A tryptophan on a β-strand near the C-terminus marks this site on the target, a protein from Seleniivibrio annotated as bacteriophage lambda head decoration protein D. The binder is a 120-residue nanobody.

Target sequence: MATVNGVVGTQTITGKTVTDGRHPAVIRTMEFASGAGIIRAGEIIALSTAGKAVSFDPAASDSKKTPVGVCIQDIDTAKDTAGSVAVHGTVMKKSLTVKGTEASSADIAALEANTPVWVY

Starting nanobody: QVQLQESGGGLVQPGGSLRLSCAASGSTSSNNAMGWYRQTPGNQRELVATIFSDGDTNYADSLKGRFTISRENAENTVYLQMNSLKPEDTAIYYCKYTPYPGEYPGGFYWGQGTQVTVSS

Modelled complex:
């Protein structure tokens, strides 16, 4: 993306649409765990115990159980570990996934309870 | 930083009405989102209604028509008018405040909750 500003501001990201444009998202560049495979736009993101971005895992007993945001573009962590995550703002319900499958209502509740993200 | 003061909960008969309020104070922003969630024991918090500083609203589908969210001009105070209350509306109601845009990572706040009990 030519003009990503990950700290302050808003950005509409092309490709799979994750943000709904109703209220602009805050996009943060995060370091993904290397070797975590391909993470697709819309995947709910948590942090590993080492503080790296990984897919949210609702069955985890550690920090991976707690969402921090939503991935907004595909990233192949074997090639590049820097990825863009929406950490604030509105996101589209239909775009959200957990481990590649459609997010459940419980997954969405976890995201909204633990972040300033609002799901529509 | 931001403090949320909820009020208006209590015991009410089925079919009755209550009006909840939530006042945000401290380091608030003019652009923000506020909303109400509710929680029953053993369950995750669920969305009730959201209102943005521009007046845009969102409601849980099952509650549309019975509950109305509103906000005061120039006040960081939101209200939830709850009509035609049913026993299944019994829950702790929490106010959520999200500055928009705001400083990362302190982007959301929860109130302490106010109990609503609907019983005959």
């Amino acid at each position: 993306m030519a003009t990503v500003n990950g700290v302050v501001g808003t950005q509409t990201i092309t490709g799979k649409t994750v943000t709904d444009g109703r209220h602009p998202a805050v996009i943060r560049t995060m370091e993904f765990a290397s070797g975590a495979g391909i993470i697709r736009a819309g995947e709910i993101i948590a942090l590993s115990t080492a503080g790296k971005a990984v897919s949210f895992d609702p069955a985890a007993s550690d920090s991976k159980k707690t969402p921090v945001g939503v991935c907004i573009q595909d990233i192949d962590t074997a090639k590049d570990t820097a990825g863009s995550v929406a950490v604030h703002g509105t996101v589209m319900k239909k775009s959200l996934t957990v481990k590649g499958t459609e997010a459940s209502s419980a997954d969405i509740a976890a995201l909204e309870a633990n972040t300033p993200v609002w799901v529509y | 930083q931001v403090q949320l003061q909820e009020s208006g909960g209590g015991l009410v008969q089925p079919g009755g009405s209550l009006r909840l309020s939530c006042a945000a104070s401290g380091s608030t922003s003019s652009n923000n989102a506020m909303g109400w969630y509710r929680q029953t024991p053993g369950n995750q918090r669920e969305l009730v209604a959201t209102i943005f500083s521009d007046g845009d609203t969102n409601y849980a589908d099952s509650l549309k028509g019975r509950f109305t969210i509103s906000r005061e001009n120039a006040e960081n105070t939101v209200y939830l008018q709850m009509n035609s209350l049913k026993p299944e509306d019994t829950a702790i109601y929490y106010c959520k405040y999200t500055p928009y845009p705001g400083e990362y990572p302190g982007g959301f706040y929860w109130g302490q909750g106010t109990q609503v009990t609907v019983s005959s």

Every structure and binding effect described here is computed, and none has been measured. Residues are numbered sequentially along each chain, without an antibody numbering scheme. All mutations are in the binder, and each variant is built on and compared with the working design, the best one so far.

## Variant 1: T50V and D56Y

Both mutations are in CDR2, where T50 rests against the target's tryptophan, W118, and D56 forms a salt bridge with target R22. The variant scores about level with the starting design, which remains the working design.

V50 still touches W118, as suits a residue shaped much like threonine. Y56 loses the salt bridge but lies against R22. An aromatic ring can pack well along an arginine, which may make up for the lost charge pair, though the effects of the two mutations cannot be separated.

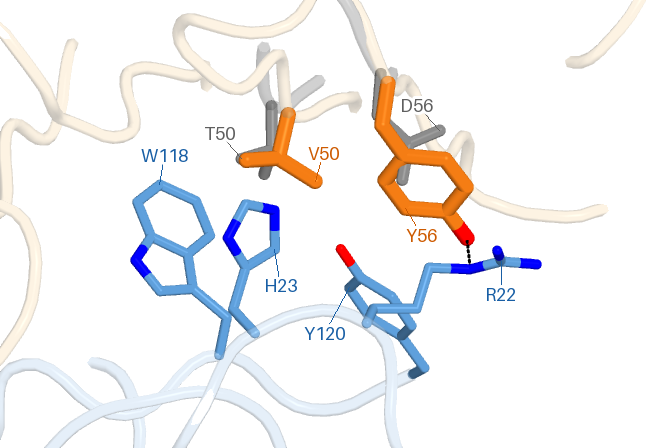
T50V and D56Y near target R22, H23, W118 and Y120, with old side chains in gray, new ones in orange and target residues in blue. These views use one predicted model apiece and draw its polar contacts as dashes; the discussion ignores those that don't recur across predictions.

## Variant 2: K96W

K96, in CDR3, lies against target W118 and hydrogen bonds to the backbone of target E112 and T115. Tryptophan here is predicted to be harmful and is not kept.

The model finds no reliable placement for the binder, so there are no new contacts to read. Lysine offers a slender chain for packing and a charged tip for backbone carbonyls, and a rigid indole probably cannot serve both purposes.

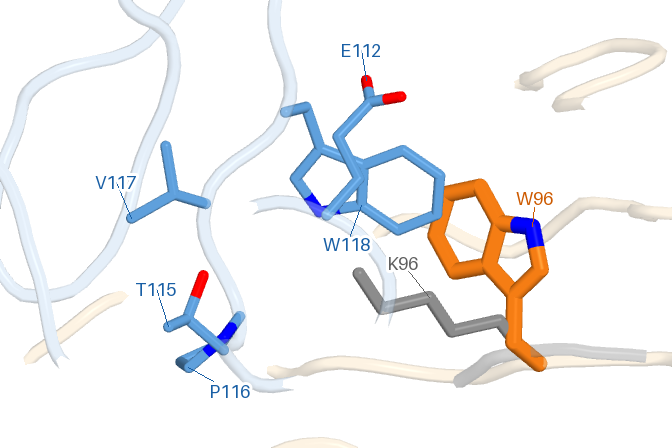
K96W laid onto the earlier design's pose, with target E112, T115, P116, V117 and W118.

## Variant 3: Y104F

This mutation removes the hydroxyl from a CDR3 tyrosine that has no consistent contact with the target. The prediction hardly moves, and Y104 stays.

F104 makes no lasting contact either, so the hydroxyl seems to matter little in this design.

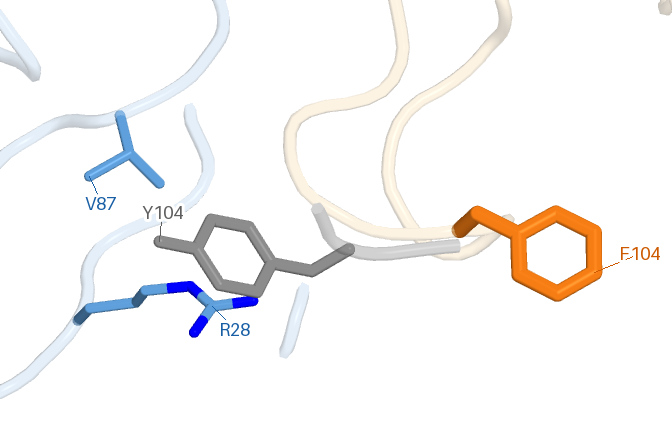
Y104F with target R28 and V87.

## Variant 4: G35W and D56Y

G35 in CDR1 only grazes target W118, while D56 in CDR2 pairs with target R22. With both replaced, the binder is less likely to bind, by the model, and neither mutation is carried forward.

The predicted arrangement of the complex becomes uncertain. Since D56Y was tolerated alongside T50V, suspicion falls on G35W. A glycine this close to W118 may mark a spot with no room for a large ring.

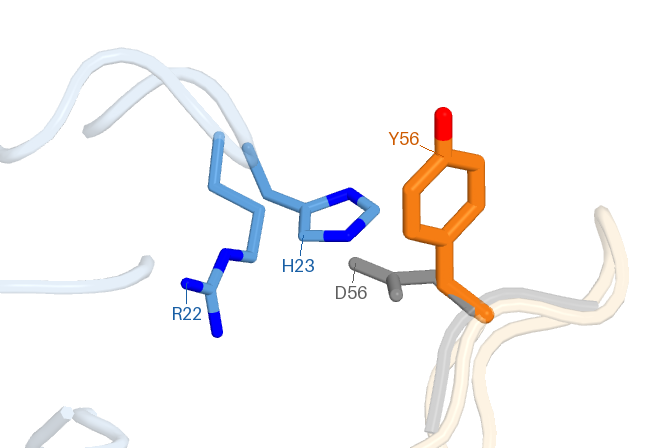
D56Y laid onto the earlier design's pose, with target R22 and H23.

## Variant 5: F108W

F108 in CDR3 covers target N114, T115 and P116. Enlarging it to tryptophan is predicted to be harmless but no help, so the working design is unchanged.

W108 covers the same stretch, and the backbone of binder T57 gains a hydrogen bond to target R22. The phenyl ring apparently already supplies the flat face that this patch can use.

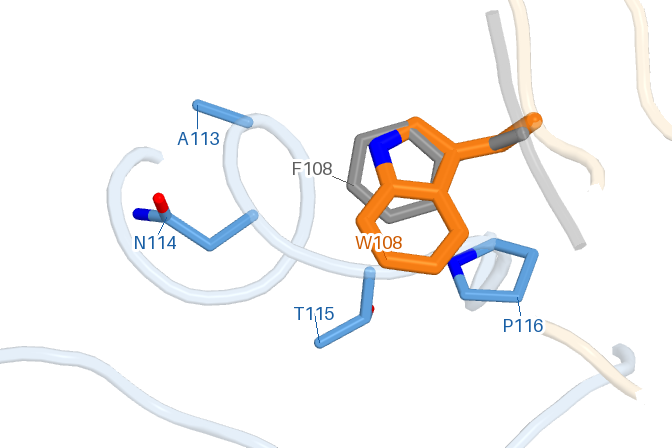
F108W with target A113, N114, T115 and P116.

## Variant 6: K96Y

Tyrosine now replaces the CDR3 lysine that touches target W118 and bonds to the backbone of target E112 and T115. This variant scores below the working design, and K96 is retained.

As with tryptophan, no trustworthy pose emerges. Both aromatics remove the positive charge and add width, so either the charge or the slim shape of lysine, or both, seems to be needed.

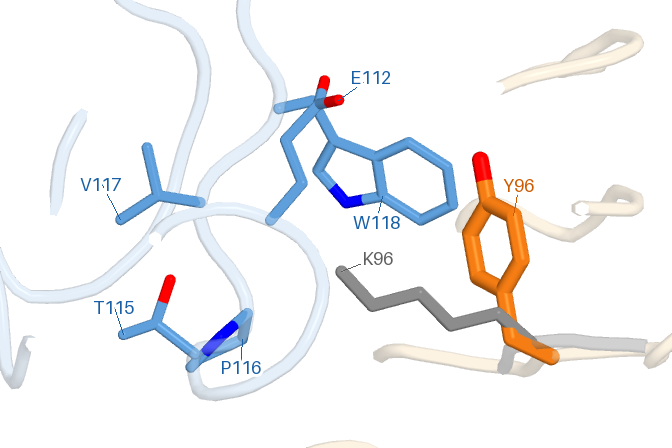
K96Y laid onto the earlier design's pose, with target E112, T115, P116, V117 and W118.

## Variant 7: G107R

G107 in CDR3 only brushes target H88 and P116. Arginine leaves the binder about as likely to bind, by the model, and is not adopted.

R107 stays just as peripheral. Nearby, binder P105 meets target V26 and the backbone of binder G106 bonds to target H88, but these contacts bring no net predicted gain.

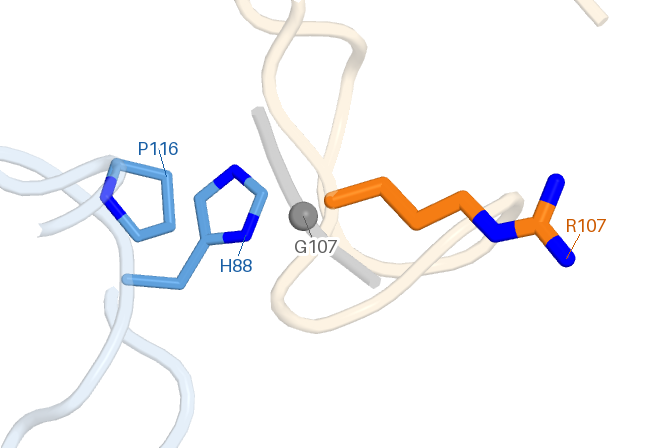
G107R with target H88 and P116.

## Variant 8: A33G

The methyl group of A33, in CDR1, sits against target W118. Removing it is predicted to be neutral, and the working design keeps its alanine.

G33 scarcely reaches the ring, which suggests that the methyl contact contributes little.

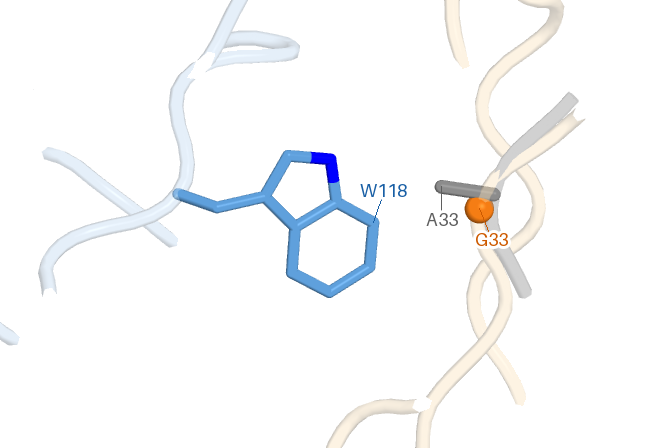
A33G with target W118.

## Variant 9: G107D

Aspartate takes the place of the CDR3 glycine that skims target H88 and P116. The variant scores above the starting design and becomes the working design.

D107 itself still makes little contact. Binder Y37, in the framework, gains a hydrogen bond to the backbone of target E112, and binder P105 packs against target V26. That packing also appeared with arginine, to no benefit, so the contacts do not fully explain the result. An indirect effect on the shape of CDR3 is possible.

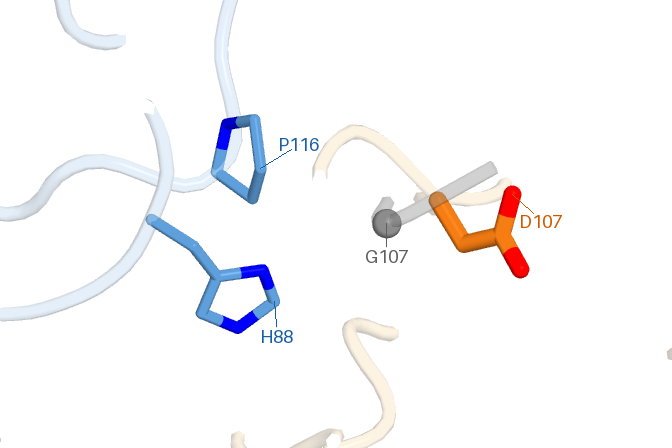
G107D with target H88 and P116.

## Variant 10: N58H

In the working design, N58 of CDR2 touches target Y120 and hydrogen bonds to the backbone of target V119. Histidine is predicted to be helpful and is carried forward.

H58 preserves both interactions, reaches target W118 and adds a hydrogen bond to target E112. An imidazole can both bond and pack, which plausibly suits this mix of polar and aromatic neighbours.

Other contacts rearrange. Binder Y37, Q44 and Y100 gain packing on target A113, A109 and W118, respectively. Binder F52 leaves target Y120, binder P105 leaves target V26, and binder P99 loses its backbone bond to target H88.

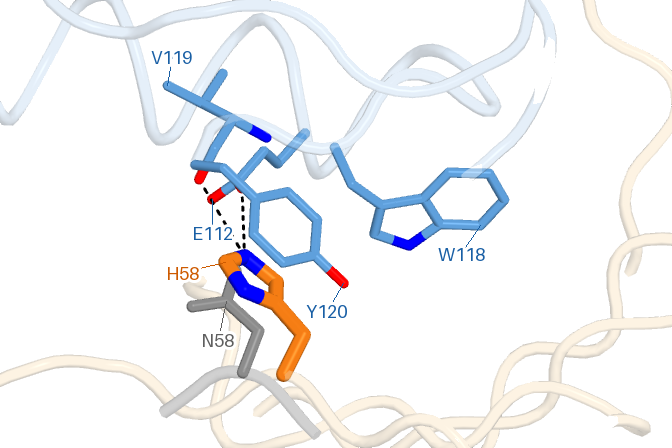
N58H with target E112, W118, V119 and Y120.

## Variant 11: A33R

The small CDR1 alanine against target W118 gives way to a long, charged side chain. By the model, this variant is more likely to bind, and it takes over as the working design.

R33 packs on W118 and extends to hydrogen bond with target T90 and Y120. The pose shifts as well. Binder Y37 moves off target A113 onto W118 and bonds to the side chain of target E112 instead of its backbone. Binder Q44 trades a backbone bond to target A106 for packing. Greater reach may explain the gain, since neither alanine nor glycine can span these residues.

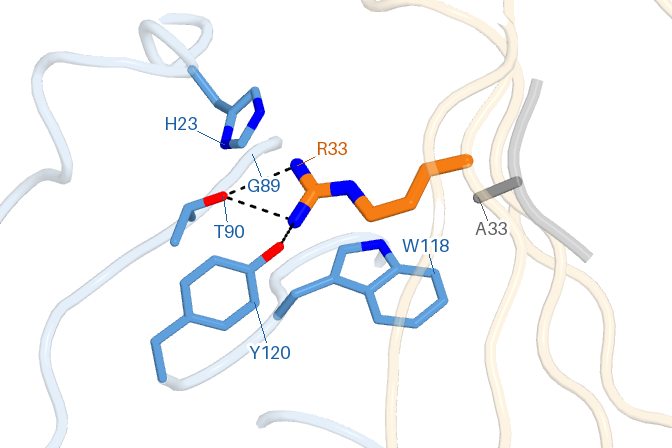
A33R with target H23, G89, T90, W118 and Y120.

## Variant 12: F108Y

A hydroxyl is added to the CDR3 ring that lies over target N114, T115 and P116. The variant scores on a par with the working design, so F108 stays.

Y108 keeps the packing and bonds to the backbone of N114. A new hydrogen bond need not help, because the partners may simply be giving up bonds to water. All three aromatics tried here behave alike.

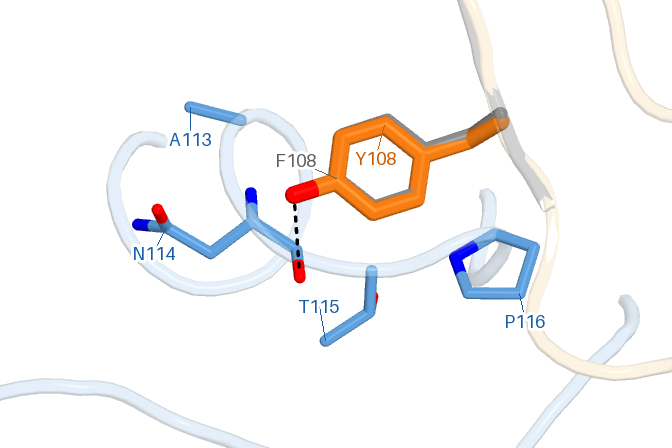
F108Y with target A113, N114, T115 and P116.

## Variant 13: R33M

R33 in CDR1 bonds to target T90 and Y120 while lying along W118. Methionine is predicted to be harmless, with no advantage, and arginine is kept.

M33 loses the hydrogen bonds but packs against T90 and W118. Binder Y104 picks up target V68 and V87, while binder P101 leaves target H88. Taken with the alanine and glycine results, this suggests that length matters more than charge at position 33.

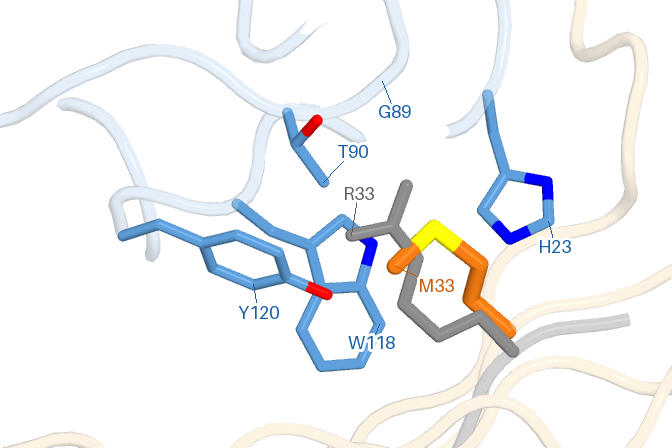
R33M with target H23, G89, T90, W118 and Y120.

## Variant 14: T98V and F108Y

In CDR3, T98 packs against target P116 and W118 and hydrogen bonds to W118, while F108 covers target N114 through P116. The variant scores far below the working design and is dropped.

V98 keeps the packing and adds target H88, but cannot form the hydrogen bond. Y108 extends to target A113 and bonds to the backbone there and at N114. Binder L47 and T50 lose target Y120, and binder K96 loses a bond to the backbone of target V117.

F108Y alone was neutral on the same design, so T98V is the likely cause. Valine nearly matches threonine in shape, which points to the missing hydroxyl, presumably the partner of the indole NH of W118.

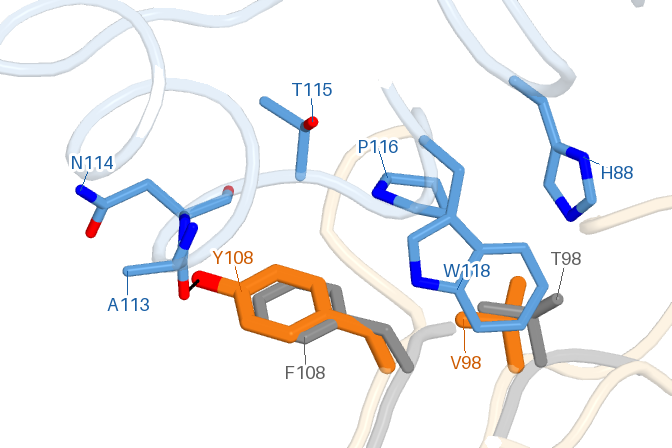
T98V and F108Y with target H88, A113, N114, T115, P116 and W118.

## Variant 15: Y100P and G106Y

Both CDR3 positions are at the fringe of the interface, with Y100 just reaching target H88 and G106 just reaching target P116. Together the mutations are predicted to be helpful, and both enter the working design.

P100 remains marginal, whereas Y106 spreads over target V26, V87 and H88. Binder Y104 now packs on target R28 and V87, although binder T50 loses contact with target Y120. The new ring may bury a largely nonpolar patch, and proline may stiffen the loop. Neither mutation is tested alone, so the credit belongs to the pair.

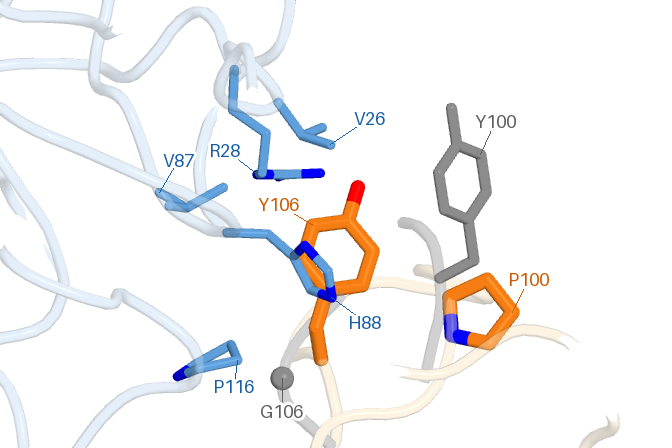
Y100P and G106Y with target V26, R28, V87, H88 and P116.

## Variant 16: D107W

D107 in CDR3 has only a glancing contact with target P116. Tryptophan makes the binder far less likely to bind, by the model, and aspartate stays.

W107 is equally remote from the target. Binder Y104 loses target V87, while binder T50, Y106 and F108 gain target Y120, P116 and A113, respectively. These changes do not account for so large a drop. The position may act through loop conformation, or a large hydrophobic group may be poorly placed there.

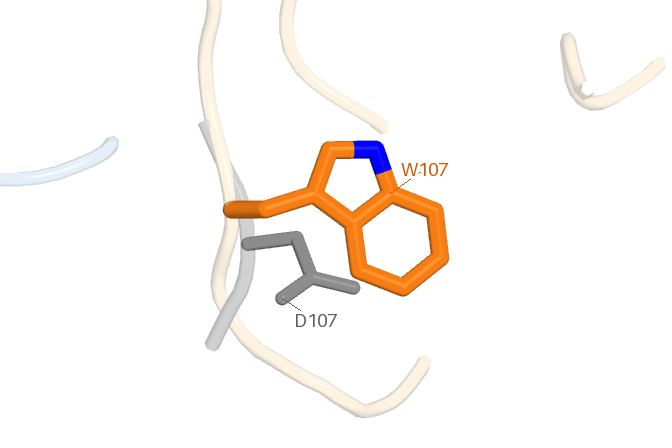
D107W, with no target residue close enough to be drawn.

## The final design

The best design is variant 15, which carries A33R, N58H, Y100P, G106Y and G107D. It scores far above the starting nanobody, and its interface is predicted with confidence.

Final sequence: QVQLQESGGGLVQPGGSLRLSCAASGSTSSNNRMGWYRQTPGNQRELVATIFSDGDTHYADSLKGRFTISRENAENTVYLQMNSLKPEDTAIYYCKYTPPPGEYPYDFYWGQGTQVTVSS

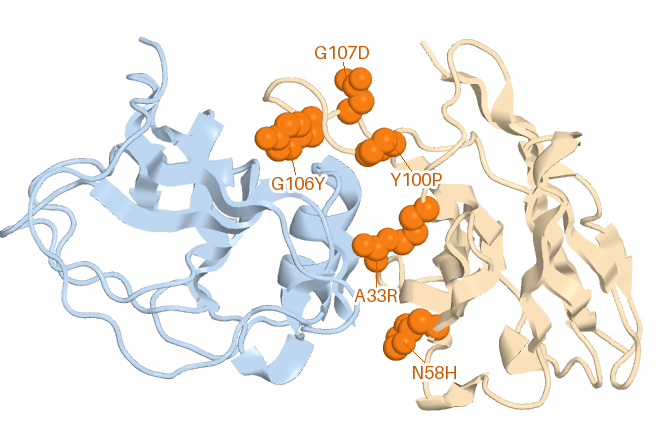
The whole final complex, with the target in pale blue, the binder in pale orange and side chains that differ from the start as orange spheres.

## What this target wants

The predictions favor a binder that surrounds target W118, here with R33, Y37, L47, T50, K96 and T98. They favor a slim, positive lysine at binder position 96 for the backbone of target E112, T115 and V117, and a threonine at 98 to hydrogen bond with the indole. Position 33 does best with a long side chain, arginine or methionine, that reaches target T90.

Around this core, the model prefers histidine at binder position 58, beside target Y120, and accepts any of the tested aromatics at 108, over target N114 through P116. It favors tyrosine at 106, covering target V26, V87 and H88, in combination with proline at 100. Aspartate is preferred at 107 despite making almost no contact.

The predictions argue against aromatics at binder position 96 and tryptophan at 107, and probably against tryptophan at 35 and valine at 98. Extra bulk or an extra hydrogen bond at 108 brings no predicted benefit.